Designing an antibody Fv against a Lactococcus XRE family transcriptional regulator

The target is an XRE family transcriptional regulator from Lactococcus: MMLKDRLKISRINANLTQKQMATLLNISQPYYAKWESGERNPKGDNIQKLSEILNVSPDYLQGRDDGLEDIIEVLKEKTLSEEDKQEIIALLNTYLTNK

The starting Fv, numbered sequentially along each chain, is: VH: DVQLQESGPSLVKPSQTLSLTCSVTGDSTTSEQISWIRKFPGNRLEYMGYVLDDGTTGYNPSLKSRISITRDTSKNQYYLDLNSVTTEDTATYYCANMFFDYWGQGTLVTVSA VL: DIVLTQSPATLSVTPGNSVSLSCRASQSVNNFLHWYQQKSHESPRLLIKFTSRLESGIPSRFSGSGSGTDFTLSINSVETEDFGMYFCQQNYDKPVTFGGGTKLEIK

Predicted complex (target, then binder):
Amino acid sequence: MMLKDRLKISRINANLTQKQMATLLNISQPYYAKWESGERNPKGDNIQKLSEILNVSPDYLQGRDDGLEDIIEVLKEKTLSEEDKQEIIALLNTYLTNK
Amino acid sequence: DVQLQESGPSLVKPSQTLSLTCSVTGDSTTSEQISWIRKFPGNRLEYMGYVLDDGTTGYNPSLKSRISITRDTSKNQYYLDLNSVTTEDTATYYCANMFFDYWGQGTLVTVSA
Amino acid sequence: DIVLTQSPATLSVTPGNSVSLSCRASQSVNNFLHWYQQKSHESPRLLIKFTSRLESGIPSRFSGSGSGTDFTLSINSVETEDFGMYFCQQNYDKPVTFGGGTKLEIK
Repeated sequence: MMLKDRLKISRINANLTQKQMATLLNISQPYYAKWESGERNPKGDNIQKLSEILNVSPDYLQGRDDGLEDIIEVLKEKTLSEEDKQEIIALLNTYLTNK
Repeated sequence: DVQLQESGPSLVKPSQTLSLTCSVTGDSTTSEQISWIRKFPGNRLEYMGYVLDDGTTGYNPSLKSRISITRDTSKNQYYLDLNSVTTEDTATYYCANMFFDYWGQGTLVTVSA
Repeated sequence: DIVLTQSPATLSVTPGNSVSLSCRASQSVNNFLHWYQQKSHESPRLLIKFTSRLESGIPSRFSGSGSGTDFTLSINSVETEDFGMYFCQQNYDKPVTFGGGTKLEIK
């Protein structure tokens, strides 16, 4: 997932419009929109401020997360019973212990 | 790091235009936004406005048509023009980056006949 | 405009004691309230962002709290380098506004 996509997802998850983001950043809405379209990339300092506004890690926005979020996404796509969840936990514990 | 430095005249006569320059240096020679803030005698701070690296601006409505903020990308310099000044415009003027974590040292401008 | 009212205007403290500075907003600014220190002949310095997040390089004796309209900057065990002006600032709604400041001075 590219920065522009992670930025958009994070904004939507925070229930913020692009206009609200622009106000919080003290920029114009069209200027912010260029970050979400990929026409421009925010600089490193802006990535830090974006992460603070959106309450996500800077590493997530930059695609440098540890990869656990991909695993969580896969699990969320499934309808899991409590029994299924306990079995998955047991399998993870077995794998990590014998690794 | 970004470093900012204000320069310009320290004395301006009423009805003239106050013109200041912010010079920006550091890791990146281009800032995405430069803002101007002023501090009046008595320690009141007023946000004046910004210019973005694409040239668009946003001004405090209290300054309306008196203010102009511009930039010269080739010199990495940013300019404040405040028209028709009065003694009430006497203040220390600062430039700052987008999130106000870097400020210039400030320059005192006195408006006096 | 969102008005930020800081109190007290002046606060006298003996080094080693703790203090709290108040900032009240005329309407909710959610958590988009930031704190700055300005010592004599210096530029403002960002201390606290988003109500309670300590800026890098700022001593842990500084902390922030509050939400909505009522915010507090606390300094635990004030040191001599802490004397100066303190301002709150909001960026929740345009235009950006600052509080009137609190002067922290030696008792």

Nothing here has been assayed, and every structure and effect on binding is a model's prediction.

1. With K to L at VL position 49 in place, the binder is predicted to bind about as well as its parent, the starting design. This framework lysine forms a salt bridge with target E52 but sits near the like charge of target K49. Leucine loses both interactions and packs against target K49, so the lost attraction and the relieved repulsion may roughly cancel. VH D27 also comes near the like-charged target D45. The substitution is not kept.

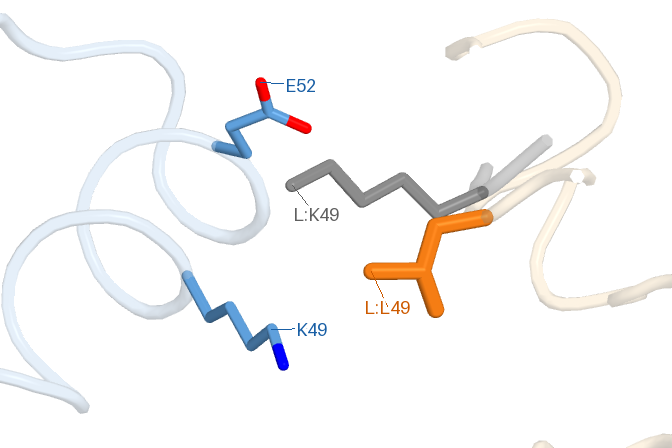
K to L at VL position 49 beside target K49 and E52, with the old side chain gray, the new one orange and target residues blue. Only one of the repeated predictions is pictured each time, with dashes for its possible hydrogen bonds; the description keeps to bonds found in a majority of the models.

2. For Y to H at VH position 50, predicted binding deteriorates sharply relative to the parent. The CDR-H2 tyrosine lies against target N26 and I27, whereas the mutant cannot be placed reliably on the target. Histidine is smaller and more polar, and probably covers this patch less well. Tyrosine stays.

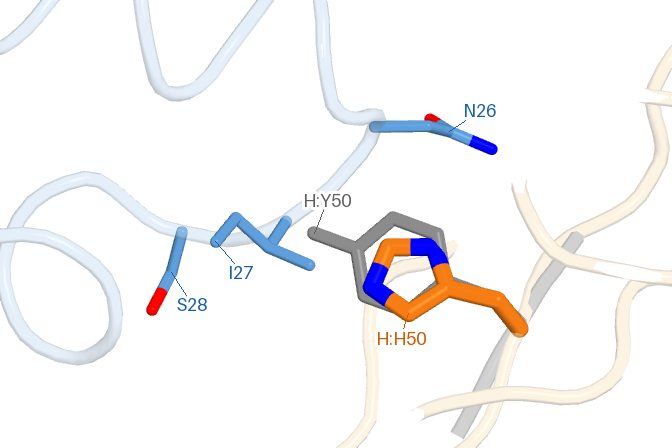
Y to H at VH position 50, with target N26, I27 and S28.

3. The mutant with F to L at VH position 99, modelled in complex with the target, is seemingly a much stronger binder. In CDR-H3, phenylalanine contacts target L25, N46 and K49. Leucine keeps the L25 and K49 contacts and gives up N46, while the backbone of neighboring VH M98 gains a hydrogen bond to target K49. A smaller hydrophobic side chain may let the loop settle into a better fit. This mutant becomes the parent.

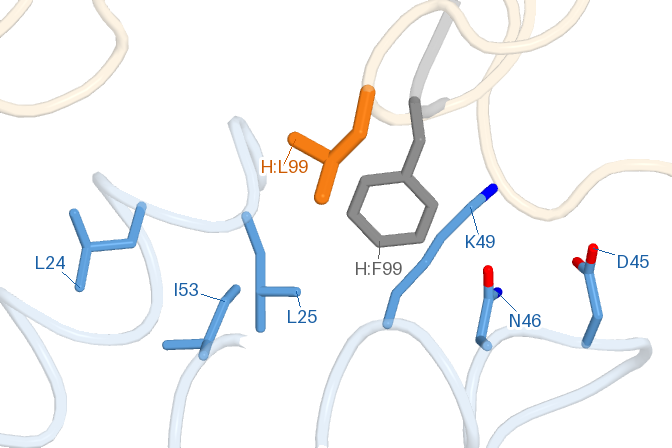
F to L at VH position 99, with target L25, N46 and K49.

4. In the mutant with L to I at VH position 52 and M to Y at VH position 98, predicted recognition of the target is far poorer than in the parent. VH L52, in CDR-H2, rests on target I27 and Y31. VH M98 contacts target I27 and N46 besides making its backbone hydrogen bond. Moving a branch point and adding a rigid ring could each disturb the packing around target I27, but no dependable structure emerges, and their effects cannot be separated. Neither is kept.

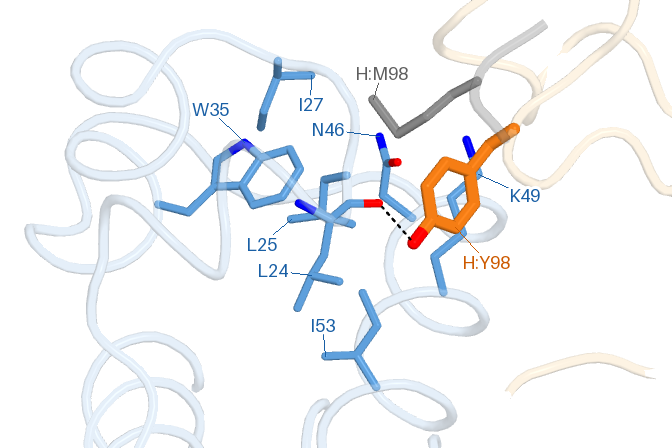
M to Y at VH position 98, with target I27, N46 and K49.

5. Once L to Y at VH position 99 and N to L at VL position 91 are made, the binder is expected to grip the target far more loosely than the parent does. Its placement becomes uncertain. Tyrosine returns a ring to the site against target L25 and K49, where leucine outperforms phenylalanine. In CDR-L3, a leucine side chain cannot replace the hydrogen bond from VL N91 to the backbone of target L24. Either change could be responsible, and both are dropped.

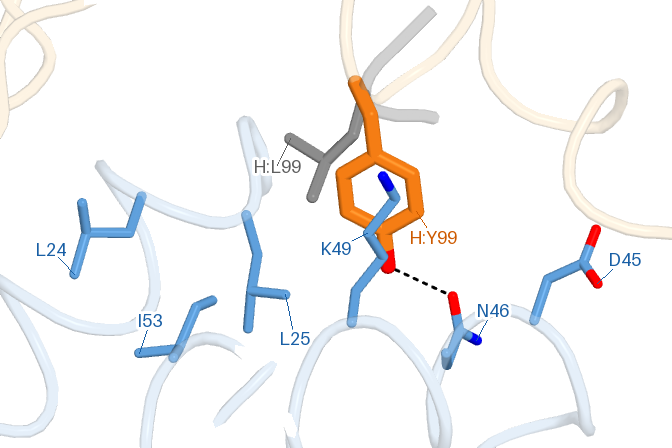
L to Y at VH position 99, with target L25, N46 and K49.

6. With L to F at VH position 52 and L to V at VH position 99 in place, the binder is predicted to bind much worse. The parent's leucines meet target I27 and Y31 from CDR-H2, and target L25 and K49 from CDR-H3. Phenylalanine may crowd the first site and valine may fall short of the second, though the model offers no trustworthy complex in which to check either idea. Both leucines remain.

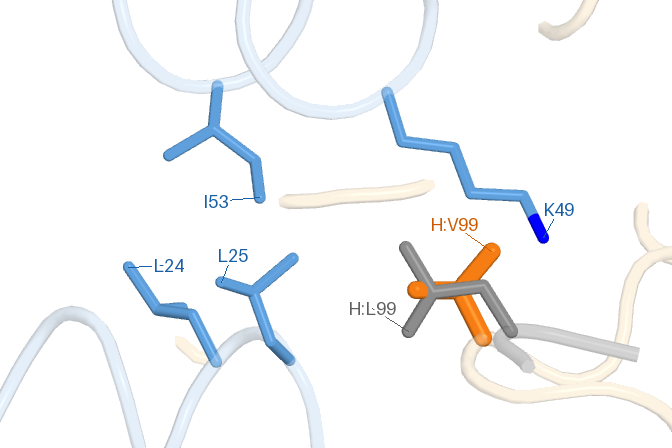
L to V at VH position 99, with target L25, K49 and I53.

7. For L to F at VH position 52 alone, predicted binding falls steeply relative to the parent, and the binding orientation is left unresolved. The space beside target I27 and Y31 appears to suit leucine's shape better than a broad, flat ring. This substitution is enough to account for the loss in mutant 6, so the effect of valine at VH position 99 remains unknown. The parent stands.

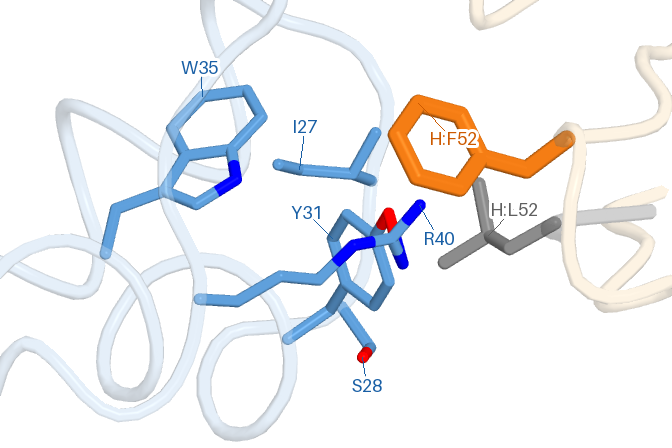
L to F at VH position 52, with target I27, Y31 and W35.

8. The mutant with F to L at VL position 50 and R to W at VL position 53, modelled with the target, appears to be a far weaker binder. In the parent's CDR-L2, F50 lies against target E52 and I53, while R53 contacts target E52 and hydrogen bonds to its backbone. The mutant has no well-defined position on the target. Losing the ring at one site, or trading a positive charge for bulk beside a glutamate at the other, could explain this. Both substitutions are discarded.

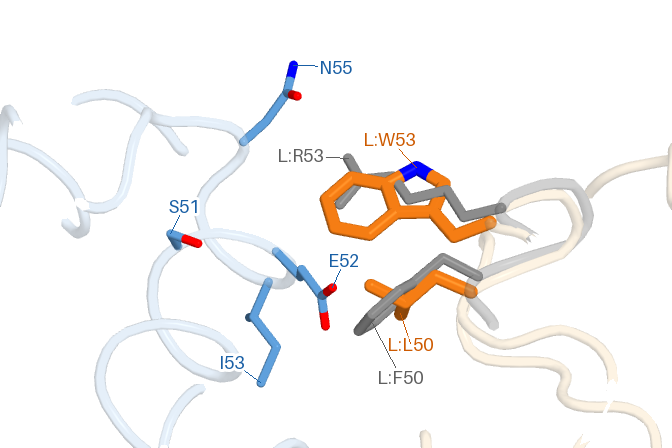
F to L at VL position 50 and R to W at VL position 53, overlaid on the parent's pose, with target E52 and I53.

9. In the mutant with V to P at VL position 96, predicted recognition is about equal to the parent's. Both side chains only graze target N26 from CDR-L3, so there is probably little contact to gain or lose. Valine is retained.

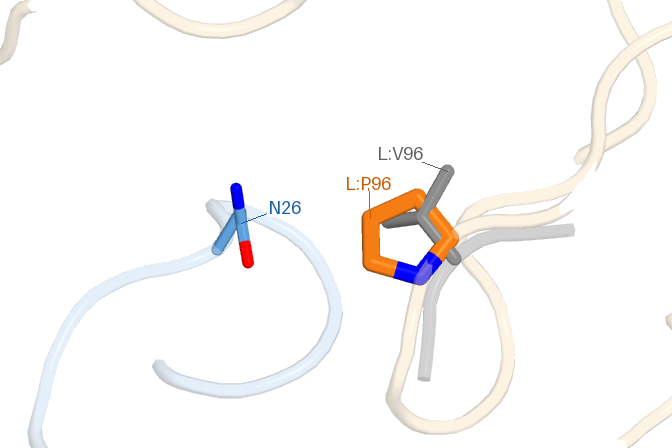
V to P at VL position 96, with target N26.

10. Once D to R at VH position 101 is made, the binder is expected to hold the target much more loosely than the parent does. This CDR-H3 aspartate forms a salt bridge with target K49. Arginine would set a larger, positive side chain against that lysine, a plausible reason why no convincing complex is found. Aspartate stays.

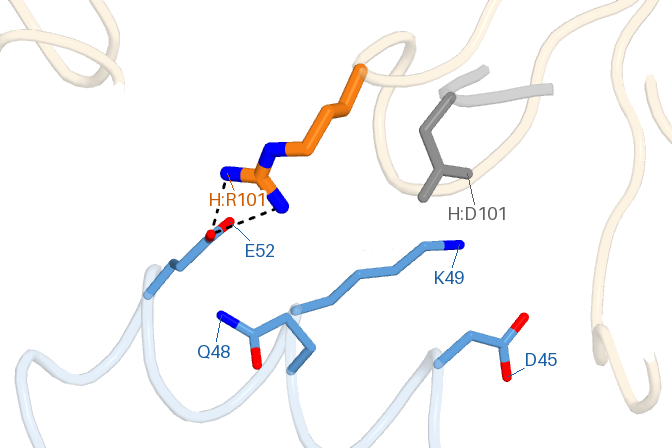
D to R at VH position 101, with target D45, Q48 and K49.

11. With F to Y at VL position 50 in place, the binder is predicted to bind the target better. Tyrosine lies against target E52 and I53 just as phenylalanine does, so the contacts do not explain the gain. Its hydroxyl may simply suit the polar surroundings of the glutamate while the ring preserves the packing. This mutant becomes the parent.

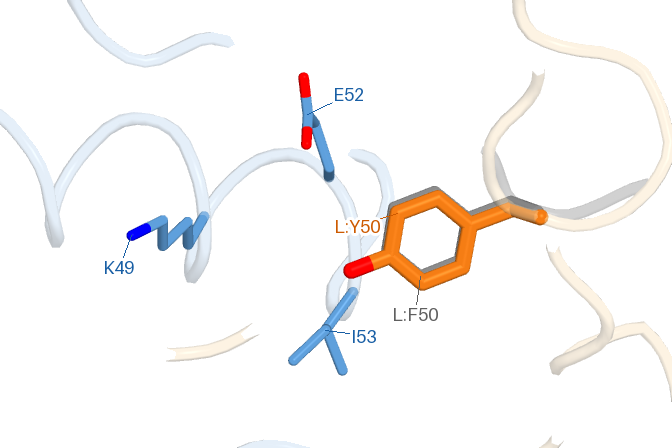
F to Y at VL position 50, with target K49, E52 and I53.

12. For S to E at VH position 31 together with F to I at VL position 32, predicted binding improves relative to the parent. In CDR-H1, neither serine nor glutamate at position 31 makes a lasting target contact. In CDR-L1, isoleucine takes over phenylalanine's packing against target L24. The visible gain is at VH E32, which adds hydrogen bonds to target Y31, W35 and the backbone of K43. The benefit therefore seems indirect, and cannot be assigned to either substitution alone. Both pass into the new parent.

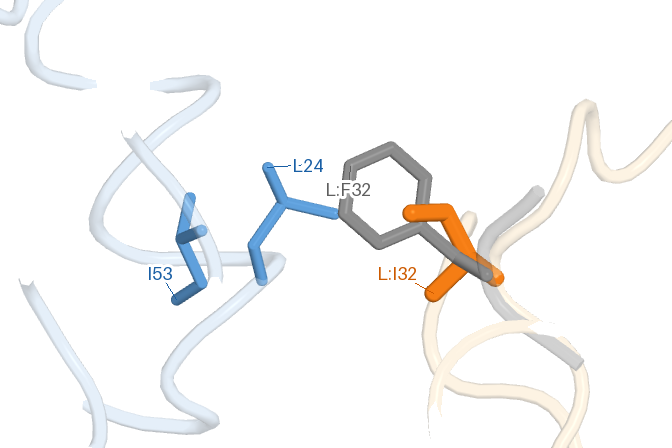
F to I at VL position 32, with target L24 and I53.

13. The mutant with L to Q at VH position 99 is, as modelled, a much weaker binder. Leucine packs against target L25 and K49, and with glutamine the Fv finds no clear docking position. The two side chains are similar in size, which suggests that this site needs a nonpolar surface as well as a fit. Leucine is kept.

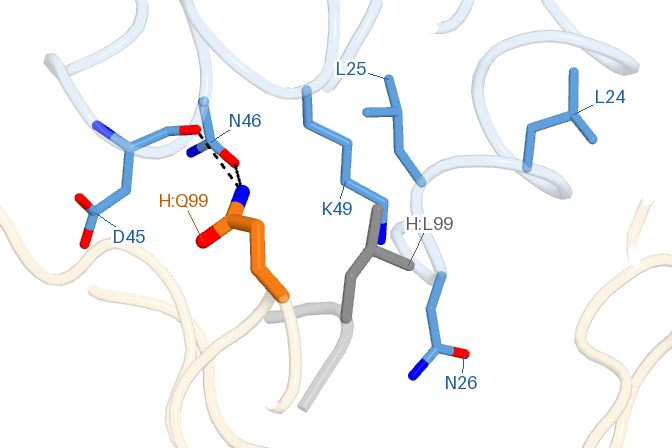
L to Q at VH position 99, with target L25, N46 and K49.

14. In the mutant with I to F at VL position 32 and N to K at VL position 91, computed recognition is far poorer than in the parent. Both parent residues engage target L24, isoleucine by packing and asparagine by a hydrogen bond to its backbone. The mutant's contacts cannot be established. Earlier parents tolerate the phenylalanine, which casts suspicion on the long, charged lysine, but that substitution is not tested alone. Neither is adopted.

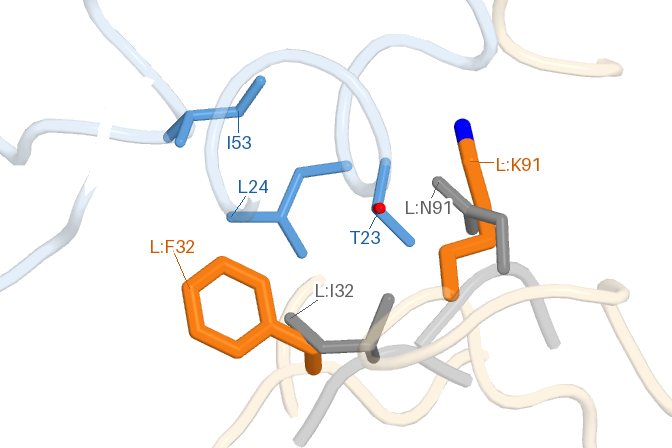
N to K at VL position 91 and I to F at VL position 32, with target T23, L24 and I53.

15. Once L to R at VH position 99 is made, the binder is expected to grip the target far less tightly than the parent does. No reliable arrangement replaces leucine's contacts with target L25 and K49. Arginine probably shares glutamine's drawback of polarity, and adds length and a positive charge near the target lysine. The parent is unchanged.

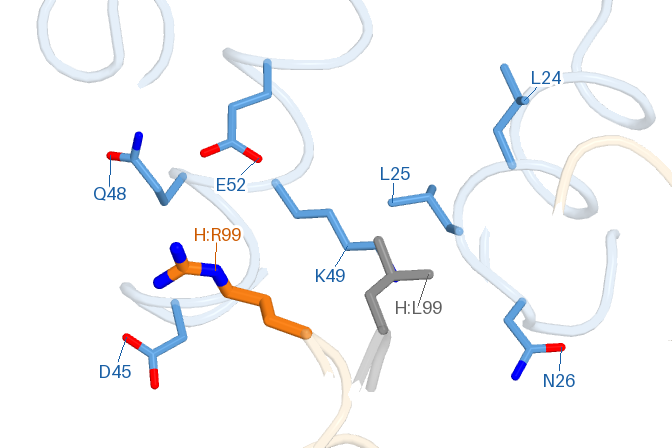
L to R at VH position 99, with target L25, D45 and K49.

16. With L to R at VH position 99 and R to Q at VL position 53 in place, the binder is predicted to bind much worse. These substitutions replace the leucine against target L25 and K49 and the arginine against target E52, and leave the bound geometry in doubt. Since the VH substitution causes a large loss by itself in mutant 15, little can be learned about the VL glutamine. Both are set aside.

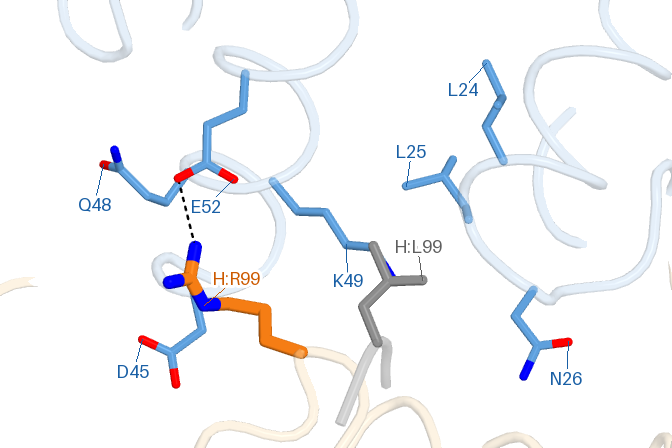
L to R at VH position 99, with target L25, K49 and E52.

17. For D to R at VH position 101, now made in the current parent, predicted binding deteriorates greatly. Here the aspartate lies near the like charge of target D45 while still pairing with target K49. Arginine might seem a good partner for D45, yet the mutant again cannot be docked with any certainty. The salt bridge apparently matters more than the nearby repulsion, or arginine is too large for the site. Aspartate is retained.

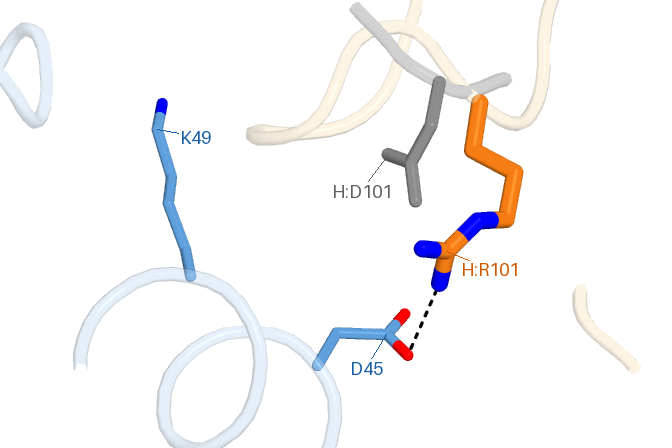
D to R at VH position 101, with target D45 and K49.

The best design overall is mutant 12, which has a confidently modelled interface and is predicted to bind far better than the starting Fv. It carries S to E at VH position 31, F to L at VH position 99, F to I at VL position 32 and F to Y at VL position 50.

Its sequence is: VH: DVQLQESGPSLVKPSQTLSLTCSVTGDSTTEEQISWIRKFPGNRLEYMGYVLDDGTTGYNPSLKSRISITRDTSKNQYYLDLNSVTTEDTATYYCANMLFDYWGQGTLVTVSA VL: DIVLTQSPATLSVTPGNSVSLSCRASQSVNNILHWYQQKSHESPRLLIKYTSRLESGIPSRFSGSGSGTDFTLSINSVETEDFGMYFCQQNYDKPVTFGGGTKLEIK

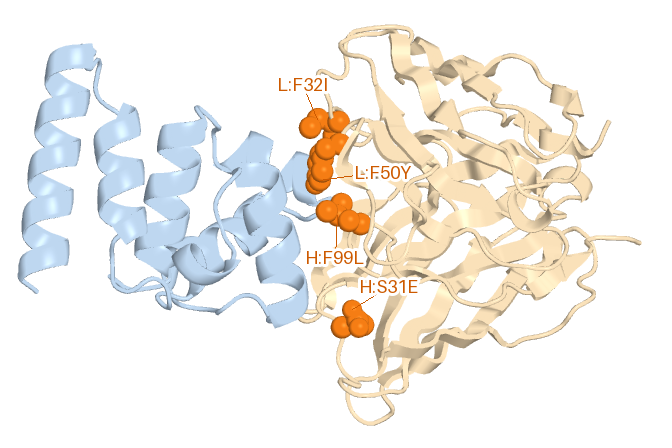
The whole final complex, with the target pale blue, the binder pale orange and the side chains that differ from the start as orange spheres.

Against this target, the predictions favor closely fitted hydrophobic side chains surrounded by polar contacts. The clearest preference is for leucine at VH position 99, against target L25 and K49. Around target I27, they favor tyrosine at VH position 50 and leucine at VH position 52, with VH M98 alongside. In VL, tyrosine is preferred to phenylalanine at position 50, although it is not among the final model's steady contacts. VL I32 and N91 engage target L24, with the isoleucine supported only in combination with VH E31.

The predictions also favor aspartate at VH position 101, opposite target K49. Other polar contacts appear in the final model but are never varied: VH E32 hydrogen bonds to target Y31, W35, K43 and N46, VH D53 and D54 pair with target R40 and K34, and VH Q33 and Y47 hydrogen bond to target N26.

The changes to avoid, by these predictions, are phenylalanine, glutamine or arginine at VH position 99, phenylalanine at VH position 52, histidine at VH position 50 and arginine at VH position 101. Substitutions at VH M98, VL R53 and VL N91 are tried only in pairs, so the case against them is weaker. VL positions 49 and 96 each accept the one substitution tried, with no predicted gain.